Client: This site mixes exposed hydrocarbon and aromatic side chains with charged residues, so a binder has to cover greasy surface without stranding polar groups away from water. The target is a VapC family toxin from a type II toxin-antitoxin system of a Candidatus Woesearchaeota archaeon.

Target sequence: MRYCLDSNVIIDMFRGETAIKAKLESMEHYCITPVVLCELFKGAYAAQGKDEAIKLVEAFLHSAELLEFNEHACRLFGQRYASLKQKGKTTQESDLMIACTALSHNCILVTRNTKDFVNVQGLRVISV

Starting minibinder, 75 residues: FDVDKEQLKRALEFFEYYLKKVEKAFEGEEFKGLSEEEKREKKRQLARLMLLYALQPDLTSSPEEVFKKGVKKVQ

The predicted pose of the binder on its target:
Amino acid sequence: MRYCLDSNVIIDMFRGETAIKAKLESMEHYCITPVVLCELFKGAYAAQGKDEAIKLVEAFLHSAELLEFNEHACRLFGQRYASLKQKGKTTQESDLMIACTALSHNCILVTRNTKDFVNVQGLRVISV
Amino acid sequence: FDVDKEQLKRALEFFEYYLKKVEKAFEGEEFKGLSEEEKREKKRQLARLMLLYALQPDLTSSPEEVFKKGVKKVQ
């Protein structure tokens, strides 16, 4: 199984949370999206311990596959955006980009908040 | 990015130690027969195990024993 991690899961990993550590240890590997990486660096550059936070994001990148936001993901984004609009539903565009990147790579999205992704058709989402 | 700074600093010291060992391990005989793509994936897997340990270390085993178990698990 290919697992794609949302930012909130990674932040809890950085905090050393035991349940998150145990879950991530059970995964053979995990992936992240470019949008998630943007969110991690955005947080790191704003942190009080900026130098250490940046180094931690860089260290994390040694442990994770960085998925491509490829043409397939972009087409899915357009399709899913139009579908949600027709149904009168909304999803943050950054979350939709994360979701469509994961979907294009046949990943299971791992998040602390599955409600953010409930309206994305075809996406398998688990919480931790 | 609300992470305890001293915990983070200790984790980075552990991980820097392991990263050097990870890089050296893939120069050795243990992984000689692998393609470059296979080496990249196994290096990532080993780095994952070491980072997870570094963020919450279990002091019942020596750092060297932890690394050797990681190498075996990735092989």
């Amino acid at each position: 199984m290919r697992y794609c991690l949302d930012s909130n899961v990674i932040i809890d990993m950085f905090r050393g949370e035991t349940a998150i550590k145990a879950k991530l240890e059970s995964m053979e590997h995990y992936c992240i999206t470019p949008v998630v990486l943007c969110e991690l660096f955005k947080g790191a550059y704003a942190a009080q311990g900026k130098d250490e936070a940046i180094k931690l994001v860089e260290a994390f990148l040694h442990s994770a596959e960085l998925l491509e936001f490829n043409e397939h993901a972009c087409r899915l984004f357009g399709q899913r955006y139009a579908s949600l609009k027709q149904k009168g539903k909304t999803t943050q565009e950054s979350d939709l980009m994360i979701a469509c990147t994961a979907l294009s790579h046949n990943c299971i999205l791992v998040t602390r908040n599955t409600k953010d992704f409930v309206n994305v058709q075809g996406l398998r989402v688990i919480s931790v | 990015f609300d992470v305890d700074k001293e915990q983070l600093k200790r984790a980075l010291e552990f991980f820097e130690y392991y990263l050097k060992k990870v890089e050296k391990a893939f120069e050795g005989e243990e992984f000689k027969g692998l393609s470059e793509e296979e080496k990249r994936e196994k290096k990532r897997q080993l780095a994952r195990l070491m980072l997870l340990y570094a963020l919450q270390p279990d002091l019942t085993s020596s750092p060297e024993e932890v690394f050797k178990k990681g190498v075996k698990k990735v092989q």

Consultant: Every structure and outcome here is a computed estimate, presumably reasonable, and none is measured.

Client: Does A47P, in the binder's second helix, help or hurt?

Consultant: It is predicted to hurt. Alanine rests against target H62, whereas proline only grazes target S63, and binder F15 and L19 lose H62 too. Proline lacks a backbone NH and probably distorts the helix.

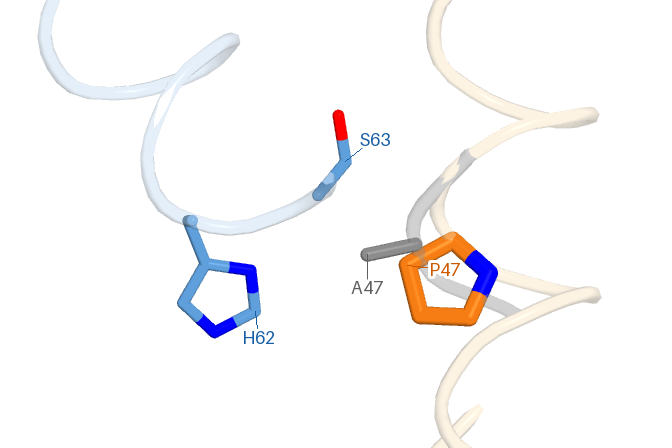
A47P beside target H62 and S63, with the old side chain gray, the new one orange and target residues blue. Here and below, any dashes link polar atoms that lie close in one sampled model; the description keeps to bonds found in a majority of the models.

Client: With L51V, would the complex be more or less stable?

Consultant: Less stable, by prediction. This second-helix leucine touches target M13, A59 and F60, while valine keeps only A59, apparently too short to span the patch. Binder Q56 also loses its hydrogen bonds to target T18 and K21.

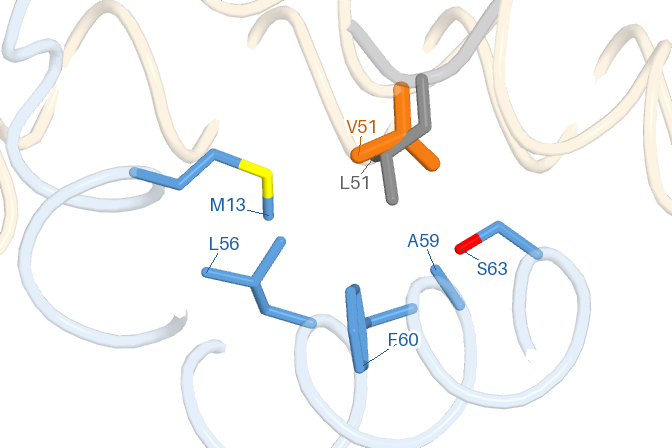
L51V with target M13, L56, A59 and F60.

Client: Does the L52N mutant bind more tightly or more loosely?

Consultant: More loosely, the model suggests. From the second helix, leucine lies against target M13, K21, L24 and E25. Asparagine trades that packing for a hydrogen bond to target Y30, seemingly poor compensation.

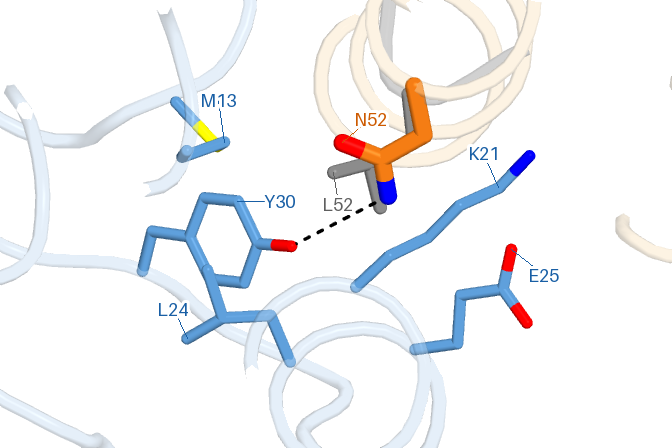
L52N among target M13, K21, L24, E25 and Y30.

Client: Is R48L predicted to bind more strongly?

Consultant: No, it appears comparable, so the start remains the baseline. This second-helix arginine hydrogen-bonds to the target backbone at L24, M27 and E28. Leucine gives that up but keeps target Y30 and S63, adding F60 and a backbone hydrogen bond to S63, which may offset the loss.

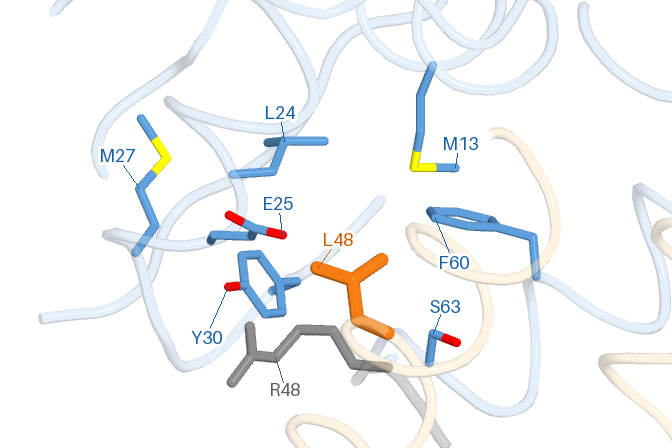
R48L with target L24, M27, Y30, F60 and S63.

Client: Does L55M help or hurt?

Consultant: It hurts in the prediction. Leucine, late in the second helix, covers target M13 and F14; methionine touches F14 and L56 instead. Branched leucine may simply fit the surface near M13 better.

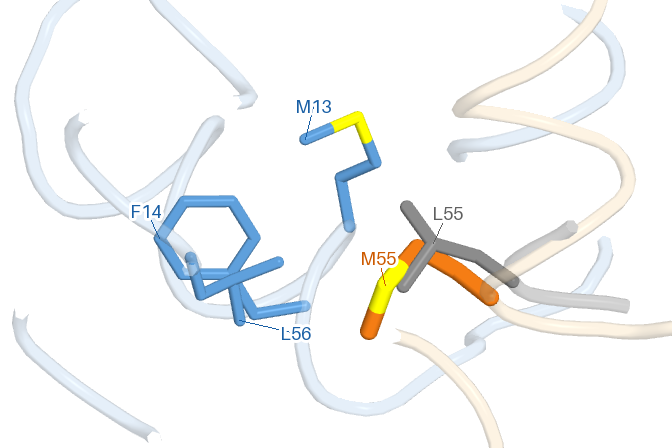
L55M beside target M13, F14 and L56.

Client: Would A47M make the complex more or less stable?

Consultant: More stable, as modelled, and it joins the baseline. Methionine keeps alanine's contact with target H62 and extends to S63. It plausibly covers more surface while, unlike proline, suiting a helix.

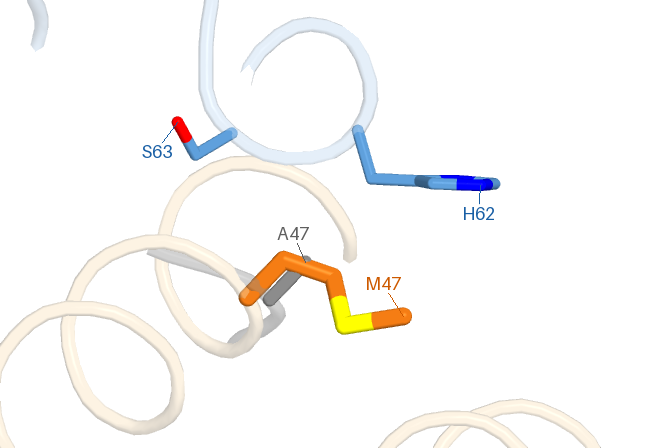
A47M beside target H62 and S63.

Client: Does L19F bind more tightly or more loosely than that baseline?

Consultant: More tightly, by prediction, so it is carried forward too. Both residues reach target H62 from the first helix, but an aromatic ring may offer histidine a broader face. Contacts also shift elsewhere: binder L8 moves from target L56 to A53, and binder L55 picks up L56.

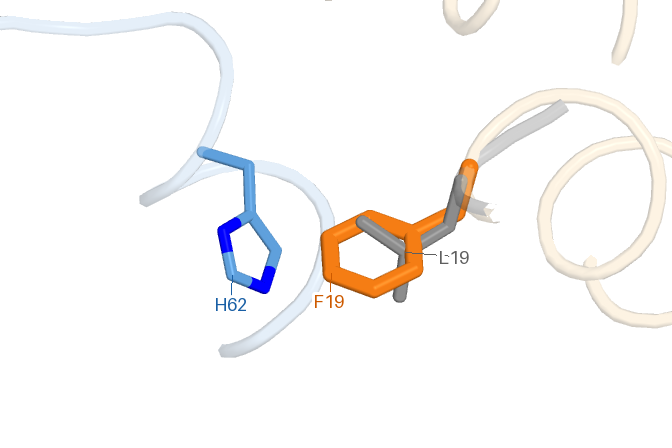
L19F beside target H62.

Client: On this background, is L52N predicted to bind more strongly?

Consultant: No, it appears weaker again. Asparagine touches target E25 and hydrogen-bonds to Y30, but abandons M13, K21 and L24. Losing on both backgrounds suggests that this position needs nonpolar bulk.

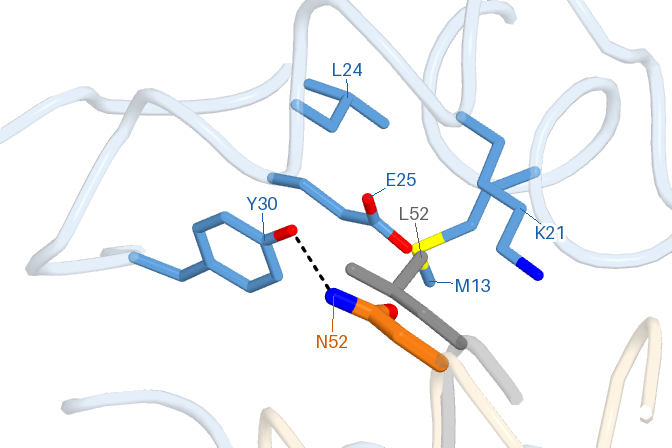
L52N with target M13, K21, L24, E25 and Y30.

Client: Does K24E help or hurt?

Consultant: Neither, in the model, so lysine stays. Neither side chain has a lasting target contact from this first-helix position, which probably explains why reversing the charge matters so little.

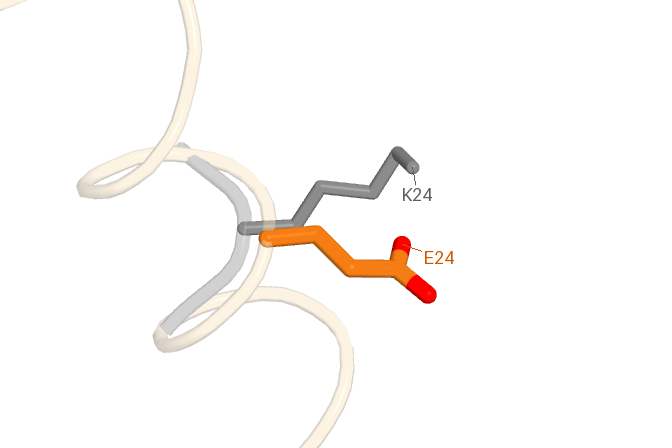
K24E, with no target residue near enough to draw.

Client: With F1Y, would the complex be more or less stable?

Consultant: Less stable is the prediction. The binder's N-terminal phenylalanine nestles among target I11, F14, G43, A44, A47, A53 and V57. Tyrosine gains a hydrogen bond to the backbone of target L40 but loses A47, A53 and V57. Accommodating the hydroxyl probably shifts the ring within this nonpolar pocket.

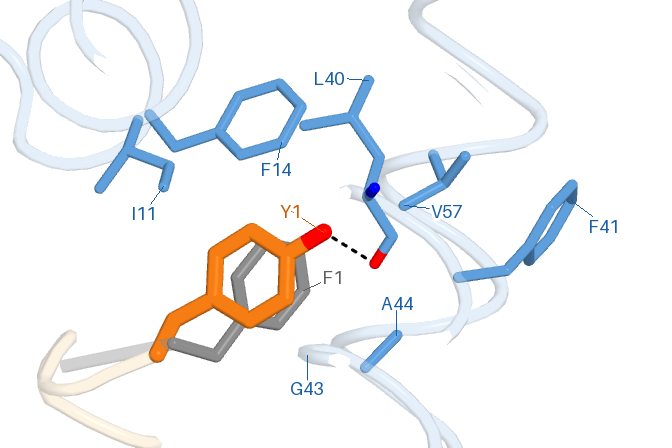
F1Y among target I11, F14, L40, G43, A44 and V57.

Client: Does L12E bind more tightly or more loosely?

Consultant: Neither; predicted binding is similar, and leucine stays. It lies along target E52, K55 and L56 from the first helix, whereas glutamate loses that packing and puts like charge near E52. A gained backbone hydrogen bond from binder D2 to target R15 might compensate, but the contacts do not fully explain the tolerance.

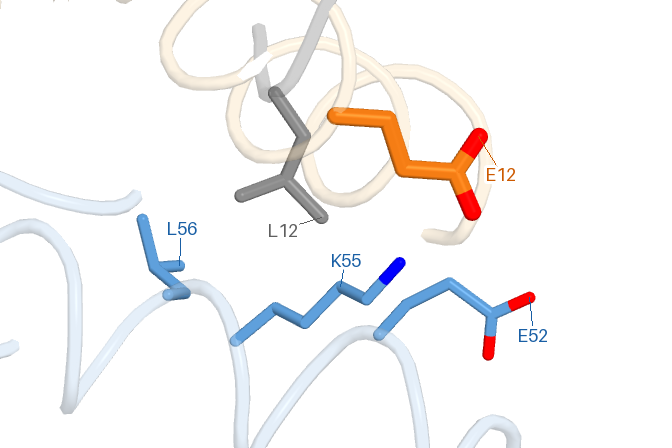
L12E beside target E52, K55 and L56.

Client: Is the R48I mutant predicted to bind more strongly?

Consultant: No, it appears far weaker. In this baseline, arginine hydrogen-bonds to the target backbone at L24, E25 and M27; isoleucine only sits against target M13, Y30 and F60. Leucine was tolerated on the earlier background, so lost hydrogen bonds seem an incomplete explanation. Isoleucine branches nearer the backbone, which may suit this helix less, and lacks leucine's bond to target S63.

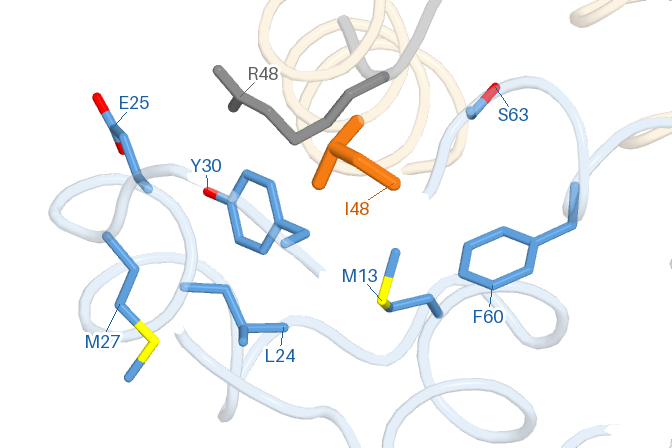
R48I with target M13, L24, E25, M27, Y30 and F60.

Client: Does L59F help or hurt?

Consultant: Neither, as computed, and it is not kept. This binder loop position has no persistent target contact with either residue, so the ring presumably has nothing to cover.

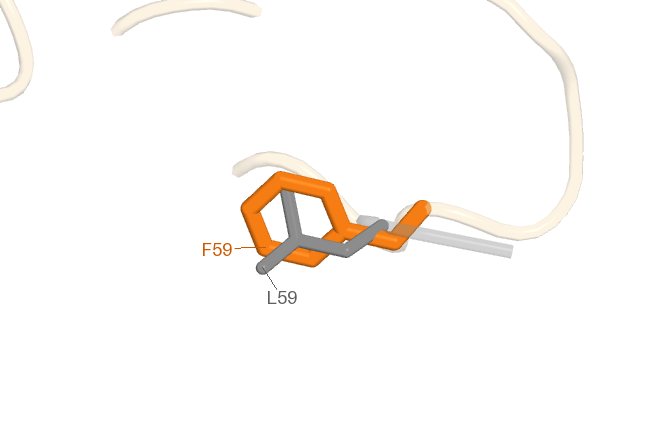
L59F, with no target residue close enough to show.

Client: Would K5E leave the complex more or less stable?

Consultant: About equally stable in the model, so the baseline stands. Lysine, early in the first helix, touches target G49 and E52. Glutamate keeps G49 and brings negative charge near E52, a repulsion that water may soften.

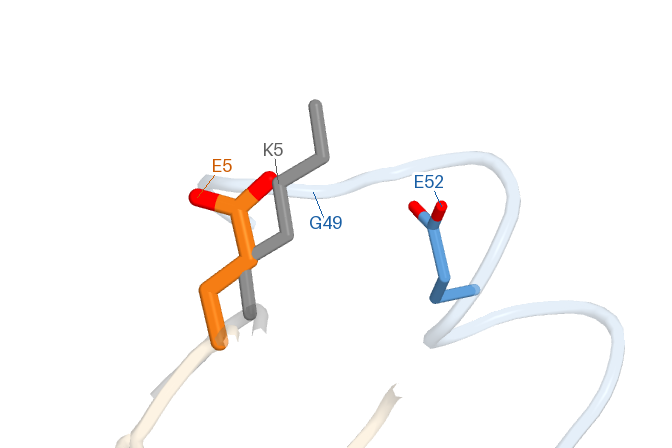
K5E beside target G49 and E52.

Client: Does L51M bind more tightly or more loosely?

Consultant: More loosely, by prediction. Methionine retains target A59 and F60 but exchanges M13 for L56. Valine also loses M13, suggesting that leucine's particular shape matters here beyond being hydrophobic.

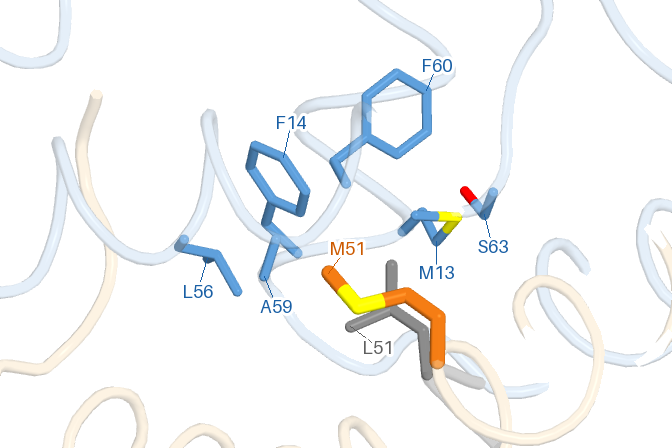
L51M among target M13, L56, A59 and F60.

Client: Is R48P predicted to bind more strongly?

Consultant: No, it appears much weaker. Proline touches target Y30 and S63 but cannot reproduce arginine's hydrogen bonds to the target backbone, and binder R44 loses target S63 and A64. Strain in the helix probably compounds those losses.

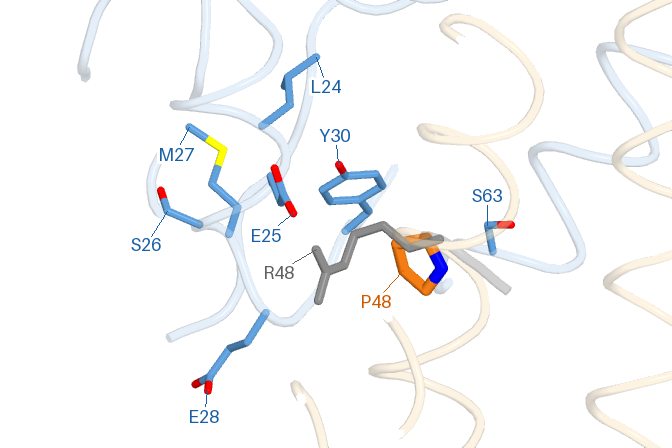
R48P with target L24, E25, M27, Y30 and S63.

Client: Does K73M help or hurt?

Consultant: Neither is expected, and lysine is retained. From the third helix it merely brushes target E25, and methionine makes no lasting contact, so there seems little to lose or gain.

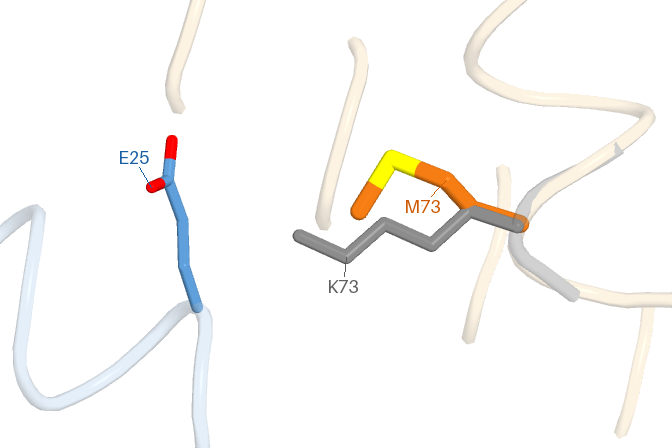
K73M near target E25.

Client: With L8V, would the complex be more or less stable?

Consultant: More stable, as predicted, and the substitution enters the baseline. This first-helix leucine touches target E52 and A53; valine touches E52 and L56. Meanwhile binder D2 gains a backbone hydrogen bond to target R15, and binder Q7 settles against that arginine. The smaller residue may let this end seat better, though similar R15 contacts arise in mutants that bring no improvement.

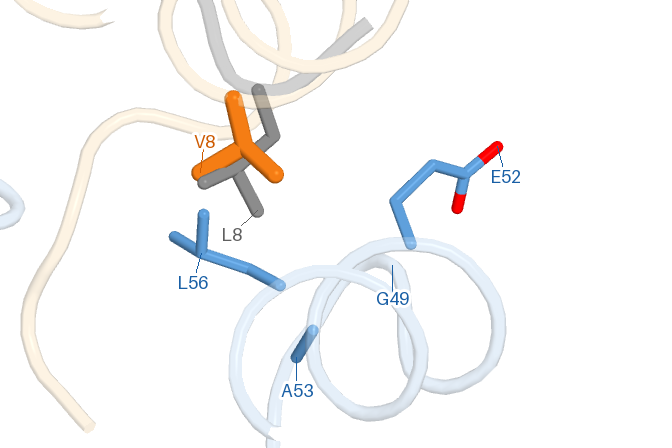
L8V among target G49, E52, A53 and L56.

Client: Does K69E bind more tightly or more loosely?

Consultant: Neither; it is predicted to bind about as well and is not adopted. This third-helix position has no consistent target contact with either charge.

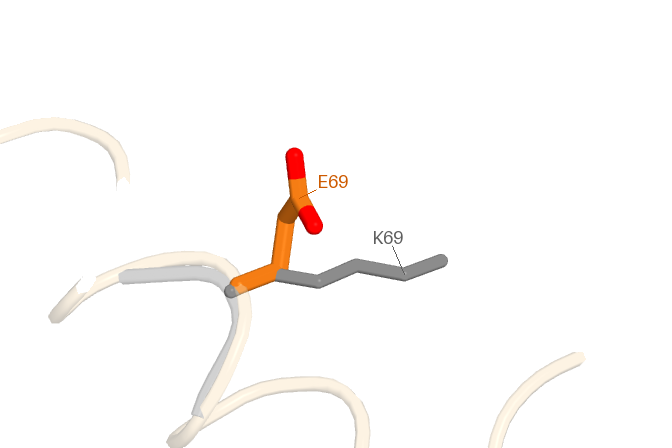
K69E, with no target residue within drawing range.

Client: Which design comes out best overall?

Consultant: The one carrying L8V, L19F and A47M. It is predicted to bind far better than the start, and its interface is modelled with confidence.

Final sequence: FDVDKEQVKRALEFFEYYFKKVEKAFEGEEFKGLSEEEKREKKRQLMRLMLLYALQPDLTSSPEEVFKKGVKKVQ

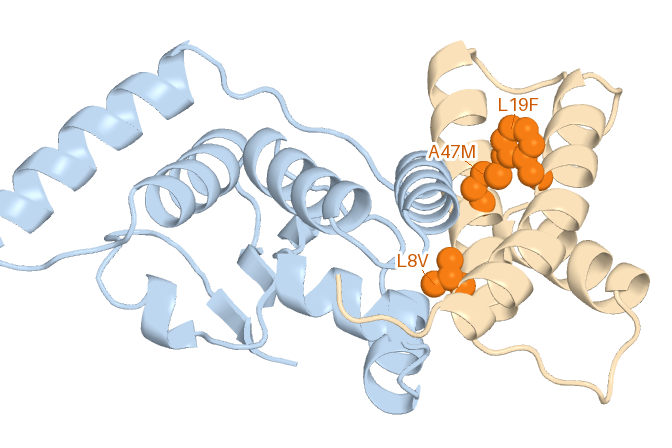
The whole final complex, with the target pale blue, the binder pale orange and the side chains changed by L8V, L19F and A47M as orange spheres.

Client: What does this target want from a binder?

Consultant: The predictions favor closely fitted nonpolar side chains at the core: phenylalanine at binder position 1 for the pocket around target I11, F14 and V57, and leucines at 51, 52 and 55 around target M13. Beside target H62 they favor larger hydrophobic residues, binder F19 and M47, while position 8 does better with the smaller valine.

Polar contacts border that core. Binder R48 hydrogen-bonds to the target backbone, with leucine the only comparable replacement among those tried. Binder D2 pairs with target R15, and binder Q56 bonds to target T18 and K21, though no substitution tests either.

The predictions argue against proline at binder positions 47 and 48, isoleucine at 48, reshaping the leucines at 51 and 55, and trading packing for a hydrogen bond at 1 or 52. Substitutions at 24, 59, 69 and 73, which scarcely meet the target, offer no predicted gain.